# Designing a minibinder for an Acinetobacter integrase domain

The target is an integrase DNA-binding domain-containing protein from Acinetobacter, possibly just one domain of it.

Target sequence: MLTDAQVRKIKPAEKKTKYSDEKGMYLEVTPSGGMYWCMKFRFQGKENIFSIGTYPDTTLAQARRIRDEARLKLKDGINPNEAKKQKKLQVDESTLFRALAMEWMQDRKAIIKEATYLRDLSVFEKDLFPVLGDMPIDQIKGKDVLACAKKIEERGALEMAKRSIPLTGRIFRFSIRKGIIENDPTHT

Starting binder: MSEKEKILKEIVKVLEKSKDPNARYVVKLAKKGKISSDKYLFAFYALRDLAKKNPEAKELFKKLKEFMRTGPGFFRNSRFFKSLAKKFD

All structures and binding effects here are computed predictions, and none is an experimental finding.

## The face formed by helices 2 and 3

Is a candidate with the binder mutations R24->L and Y45->R predicted to bind more strongly, more weakly or no differently? Far more weakly, so the starting design remains the incumbent, the best so far. R24, in helix 2, forms a salt bridge with target E114, and Y45, in helix 3, lies against target M102 and Q106. Leucine cannot pair with a glutamate, and arginine puts a charge where a ring was. The candidate cannot be placed reliably on the target, and either mutation could be responsible.

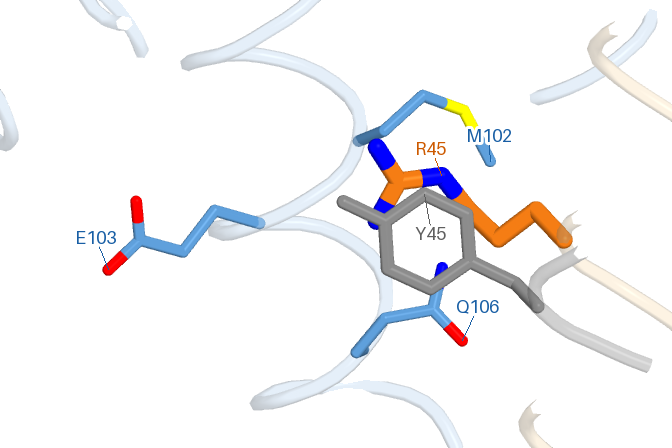
Y45->R laid onto the earlier design's pose near M102, E103 and Q106, with the old side chain gray, the new one orange and target residues blue. Here and below, any dashes link polar atoms that lie close in one sampled model; the description keeps to bonds found in a majority of the models.

If L29->R goes into helix 2, is the modelled complex more or less stable? More stable, and this candidate becomes the incumbent. L29 only grazes target E125, whereas arginine forms a salt bridge with it. R29 also sits near the like charge of target K126, while binder K32 no longer does. The new ion pair is the likely source of the gain.

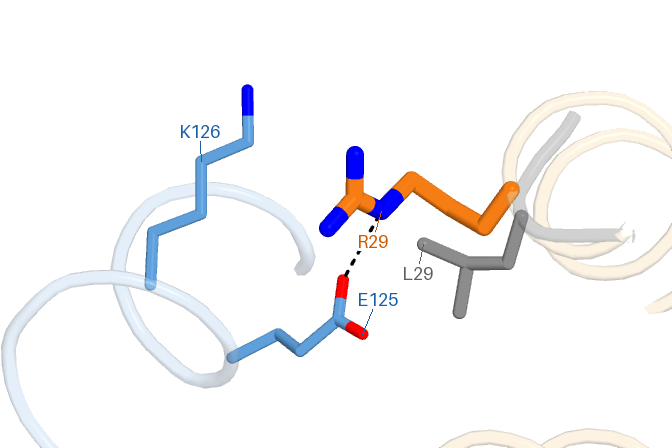
L29->R with target E125 and K126.

Do L15->F and R24->K together improve predicted recognition of the target? Yes, and both are carried forward. Position 15, in helix 1, has no lasting target contact with either side chain. K24 keeps both the packing and the salt bridge that arginine has with target E114. Elsewhere, binder R76 gains a salt bridge with target D134. These contacts do not clearly explain the improvement, and neither mutation can be credited alone.

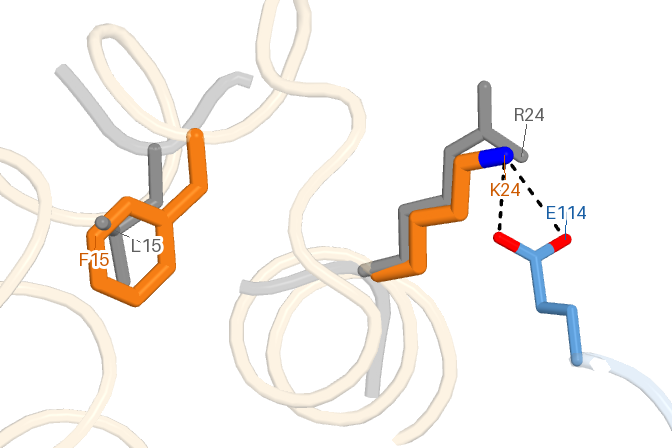
R24->K and L15->F, with target E114.

## The R76 loop and the surroundings of target E125

A quick check on R76->H: predicted gain, loss or wash? A wash, so the incumbent stays. This loop residue trades its salt bridge with target D134 for a hydrogen bond to the same aspartate. Histidine is shorter and usually uncharged, which suggests that a full positive charge matters little here.

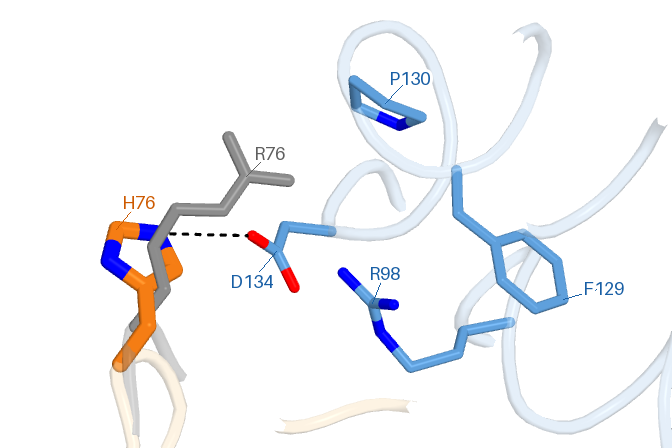
R76->H with target R98, F129, P130 and D134.

Where does the prediction sort Y25->M: stronger binder, weaker binder or no change? Weaker binder, and the tyrosine is kept. From helix 2, Y25 spreads across target L118, L121, S122 and E125 and hydrogen-bonds to E125. Methionine reaches only the leucines. Binder P21 also shifts from target E114 to L118, and binder F42 loses touch with target F129. A flexible, nonpolar chain seems to serve only the greasy half of a patch that also has a polar edge.

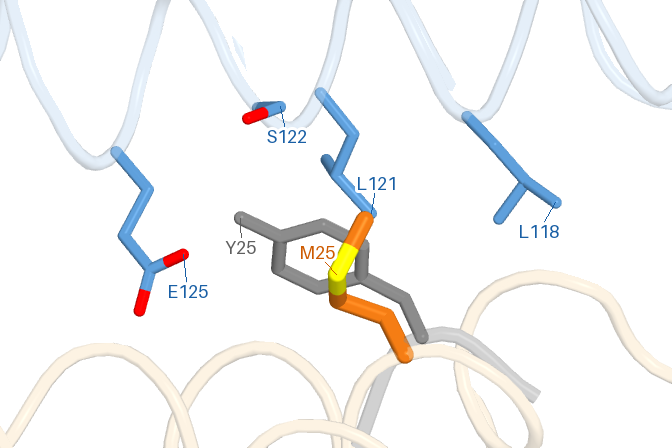
Y25->M with target L118, L121, S122 and E125.

Would K39->L in helix 3 make the modelled complex more or less stable? More stable, and leucine joins the incumbent. K39 forms a salt bridge with target E125, which L39 merely brushes, and the bridge from binder R76 to target D134 disappears as well. The contacts do not account for the gain. One possibility is that E125, already paired with binder R29, has little need of another positive partner.

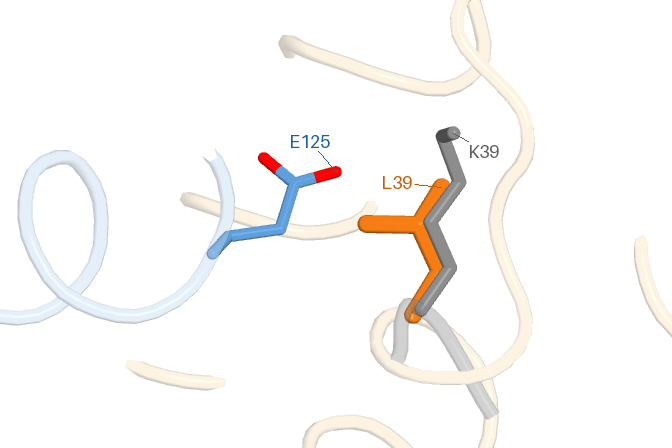
K39->L with target E125.

Is F42->I expected to improve recognition of the target? No, recognition is about the same, and F42 stays. This helix 3 ring rests on target M102, L121, E125 and F129. The smaller isoleucine retains all but F129, while binder R76 settles against target P130 and hydrogen-bonds to its backbone. Hydrophobic bulk may matter more here than aromaticity.

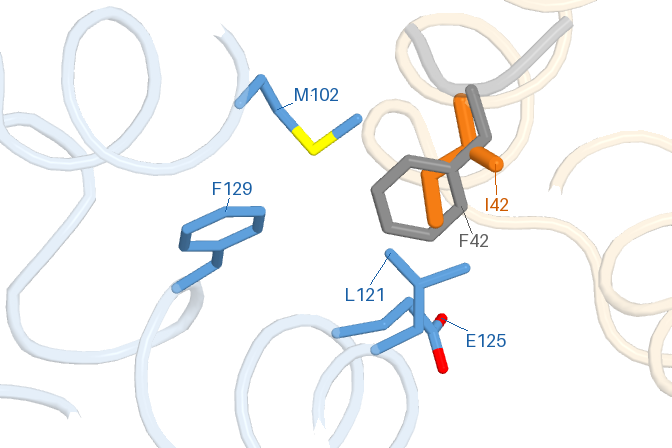
F42->I with target M102, L121, E125 and F129.

## Helix 3 and outlying positions

Does the loop mutation P72->A come out as a predicted gain, a loss or a wash? A wash, and it is not adopted. Neither residue makes sustained contact with the target, although binder R76 regains its salt bridge with target D134. The rigidity of proline appears to contribute little at this spot.

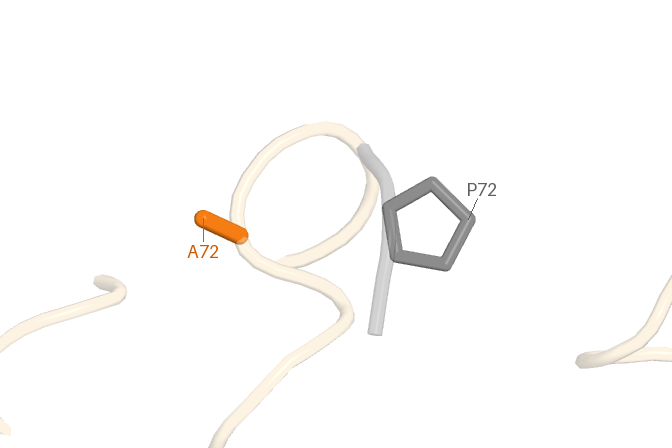
P72->A, with the old binder laid onto the new pose and no target residue close enough to draw.

Which bin fits Y45->E: predicted stronger binding, weaker binding or no change? Much weaker binding, so the incumbent keeps Y45. The ring normally covers target M102 and Q106, and with glutamate the prediction finds no trustworthy arrangement of the complex. A short, charged side chain probably cannot cover the methionine and is costly to shield from water. The earlier candidate containing Y45->R fits this reading, although it also carries another mutation.

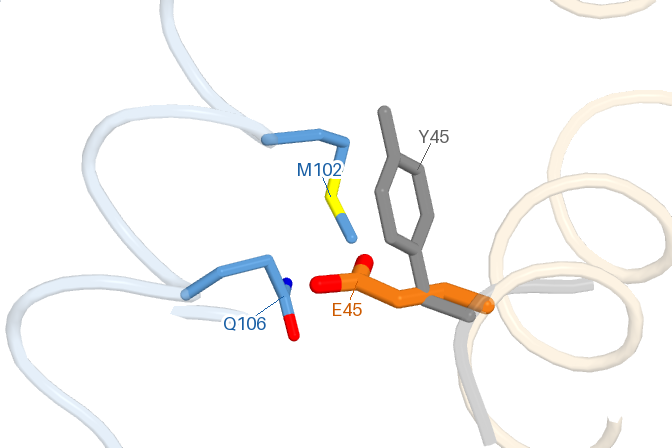
Y45->E laid onto the earlier design's pose, with target M102 and Q106.

With K9->E in helix 1, is the computed complex more or less stable? About equally stable, and K9 is retained. Neither lysine nor glutamate engages the target in any lasting way, which is probably why even a charge reversal passes unnoticed.

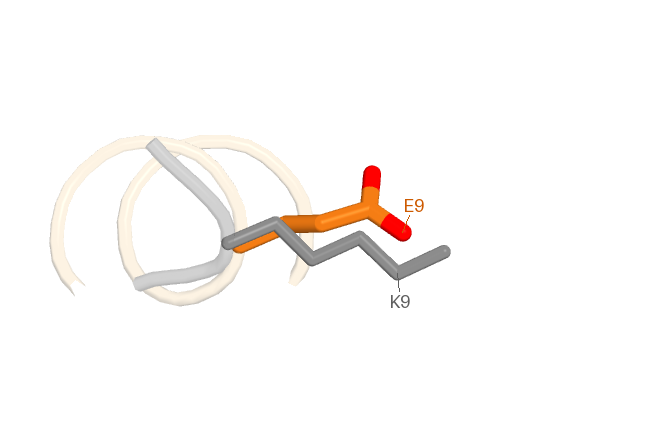
K9->E, with no target residue close enough to draw.

## The loops at S36 and R76

Do S36->T and R76->H together confer better predicted recognition? No, recognition is essentially unaffected, and neither is carried forward. Threonine preserves the hydrogen bond from position 36 to target E125. R76 has no persistent contact in the current incumbent, and histidine only skims target D134, so the interface hardly changes.

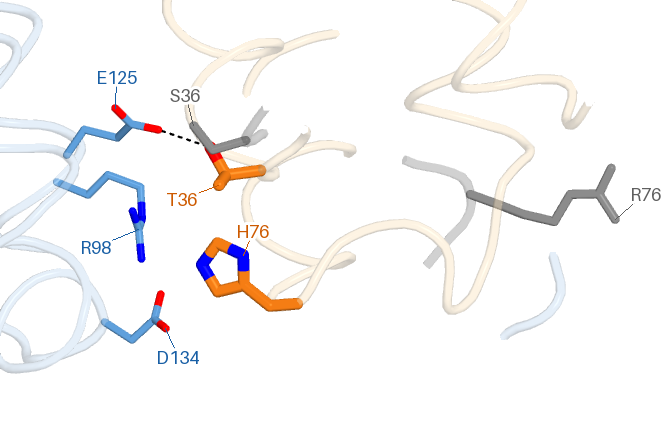
S36->T and R76->H with target R98, E125 and D134.

What about R76->H alone, on an incumbent that now carries L39: predicted gain, loss or wash? Again a wash, and arginine stays. This time histidine hydrogen-bonds to target R98 and D134, where R76 holds on to nothing consistently. Contacts from this loop come and go between candidates, so a new bond here is weak evidence of a better design.

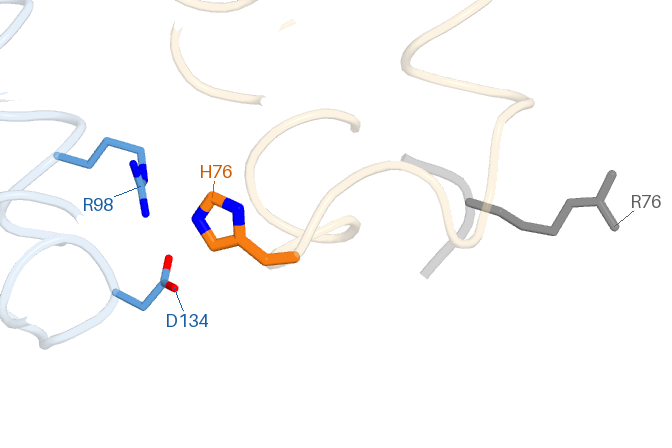
R76->H with target R98 and D134, the old binder laid onto the new pose.

Taken alone, does S36->T give a stronger binder, a weaker binder or no change in the prediction? No real change, and S36 remains. Both side chains offer a hydroxyl and both hydrogen-bond to target E125. Threonine's extra methyl group seems to fit without adding anything.

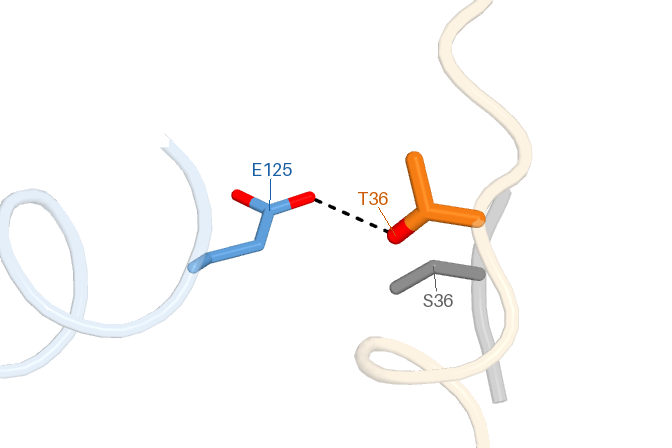
S36->T with target E125.

## The hydrophobic patch and its rim

If Y25->F and L41->F go into the binder, is the modelled complex more or less stable? Less stable, and the incumbent stands. F25 still covers target L118, L121, S122 and E125 but lacks the hydroxyl to bond with E125. In helix 3, F41 adds target F129 to the leucine's contacts with R98 and M102. Binder N22 loses its hydrogen bond to target Q106. Meanwhile binder R29 gains a hydrogen bond to target S122 and lies against E125, and binder R76 bonds to the backbone of target P130.

The missing hydroxyl is a plausible cause, since Y25->M loses the same bond and also fares worse, but the bulkier F41 could contribute.

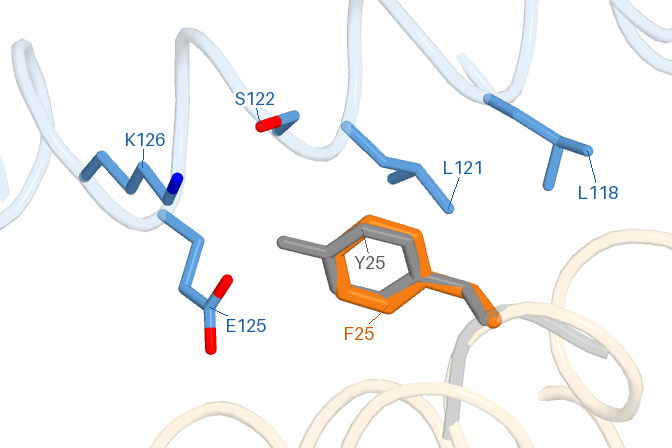
Y25->F with target L118, L121, S122, E125 and K126.

Does R79->N in helix 5 improve predicted recognition of the target? No, recognition is roughly unchanged, and R79 is kept. Arginine lies along target E93, forms a salt bridge with it and hydrogen-bonds to the backbone of target L89. The shorter asparagine only just reaches E93. The lost bonds may be worth little because they sit at the rim, where water can compete for them.

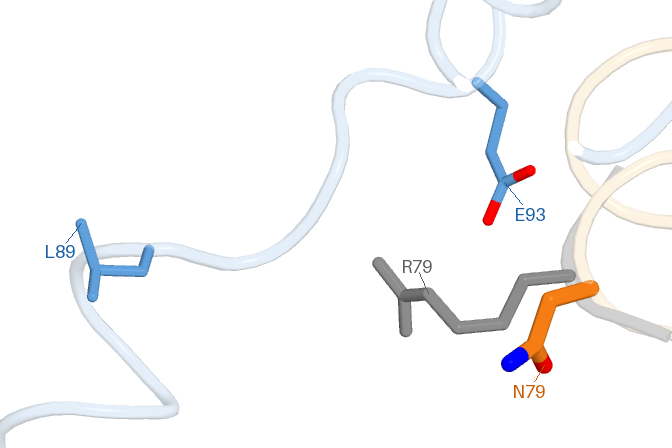
R79->N with target L89 and E93.

Is N54->S a gain, a loss or a wash for predicted binding? A wash, so the incumbent is unchanged. One small polar loop residue replaces another, and neither has a regular partner on the target. Binder R76 picks up a hydrogen bond to the backbone of target P130, to no evident benefit.

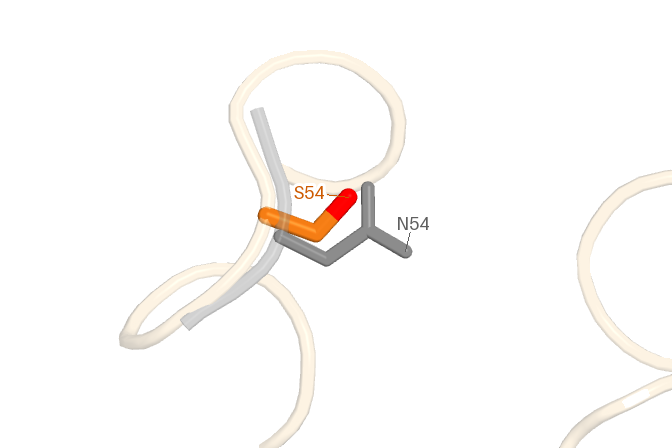
N54->S, with no target residue close enough to draw.

## What this target wants from a binder

The best design carries L15->F, R24->K, L29->R and K39->L. Its predicted binding is far better than that of the starting design, and its interface is modelled with confidence.

Final binder: MSEKEKILKEIVKVFEKSKDPNAKYVVKRAKKGKISSDLYLFAFYALRDLAKKNPEAKELFKKLKEFMRTGPGFFRNSRFFKSLAKKFD

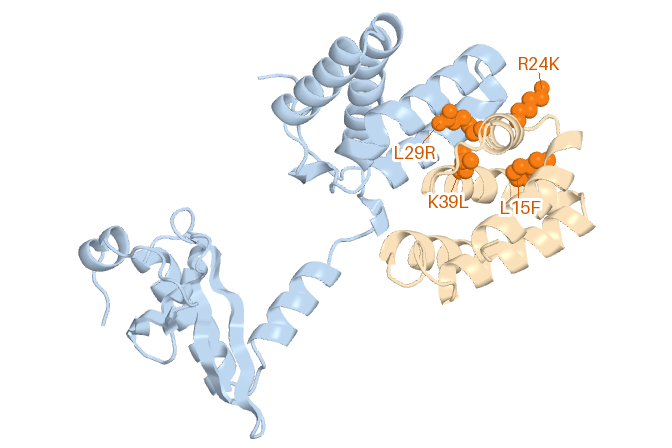
The whole final complex, with the target pale blue, the binder pale orange and side chains that differ from the start as orange spheres.

The predictions favor tyrosine at binder positions 25 and 45. Y25 covers target L118 and L121 while hydrogen-bonding to E125, and Y45 covers target M102 and Q106. Position 42 suits a sizeable hydrophobic side chain, either phenylalanine or isoleucine.

Around target E125, the favored arrangement is arginine at binder position 29, leucine rather than lysine at 39, and serine or threonine at 36, where only those two are compared. A positive residue at 24 pairs with target E114, and the best design uses lysine there alongside F15, although their separate effects are unknown.

Other modelled contacts are never tested by mutation. Binder D20 and D49 pair with target K109, and D38 with target R98. Binder P21 and N22 meet target Y117, and F80 rests on target E93, L96, R98 and A99.

The predictions argue against a charge at 45, most directly glutamate, against methionine at 25, and against combining phenylalanines at 25 and 41. They are indifferent to the mutations tried at 9, 54, 72, 76 and 79. Overall they favor keeping the central aromatic contacts intact and tuning the charges around target E125 over adding bonds at the rim.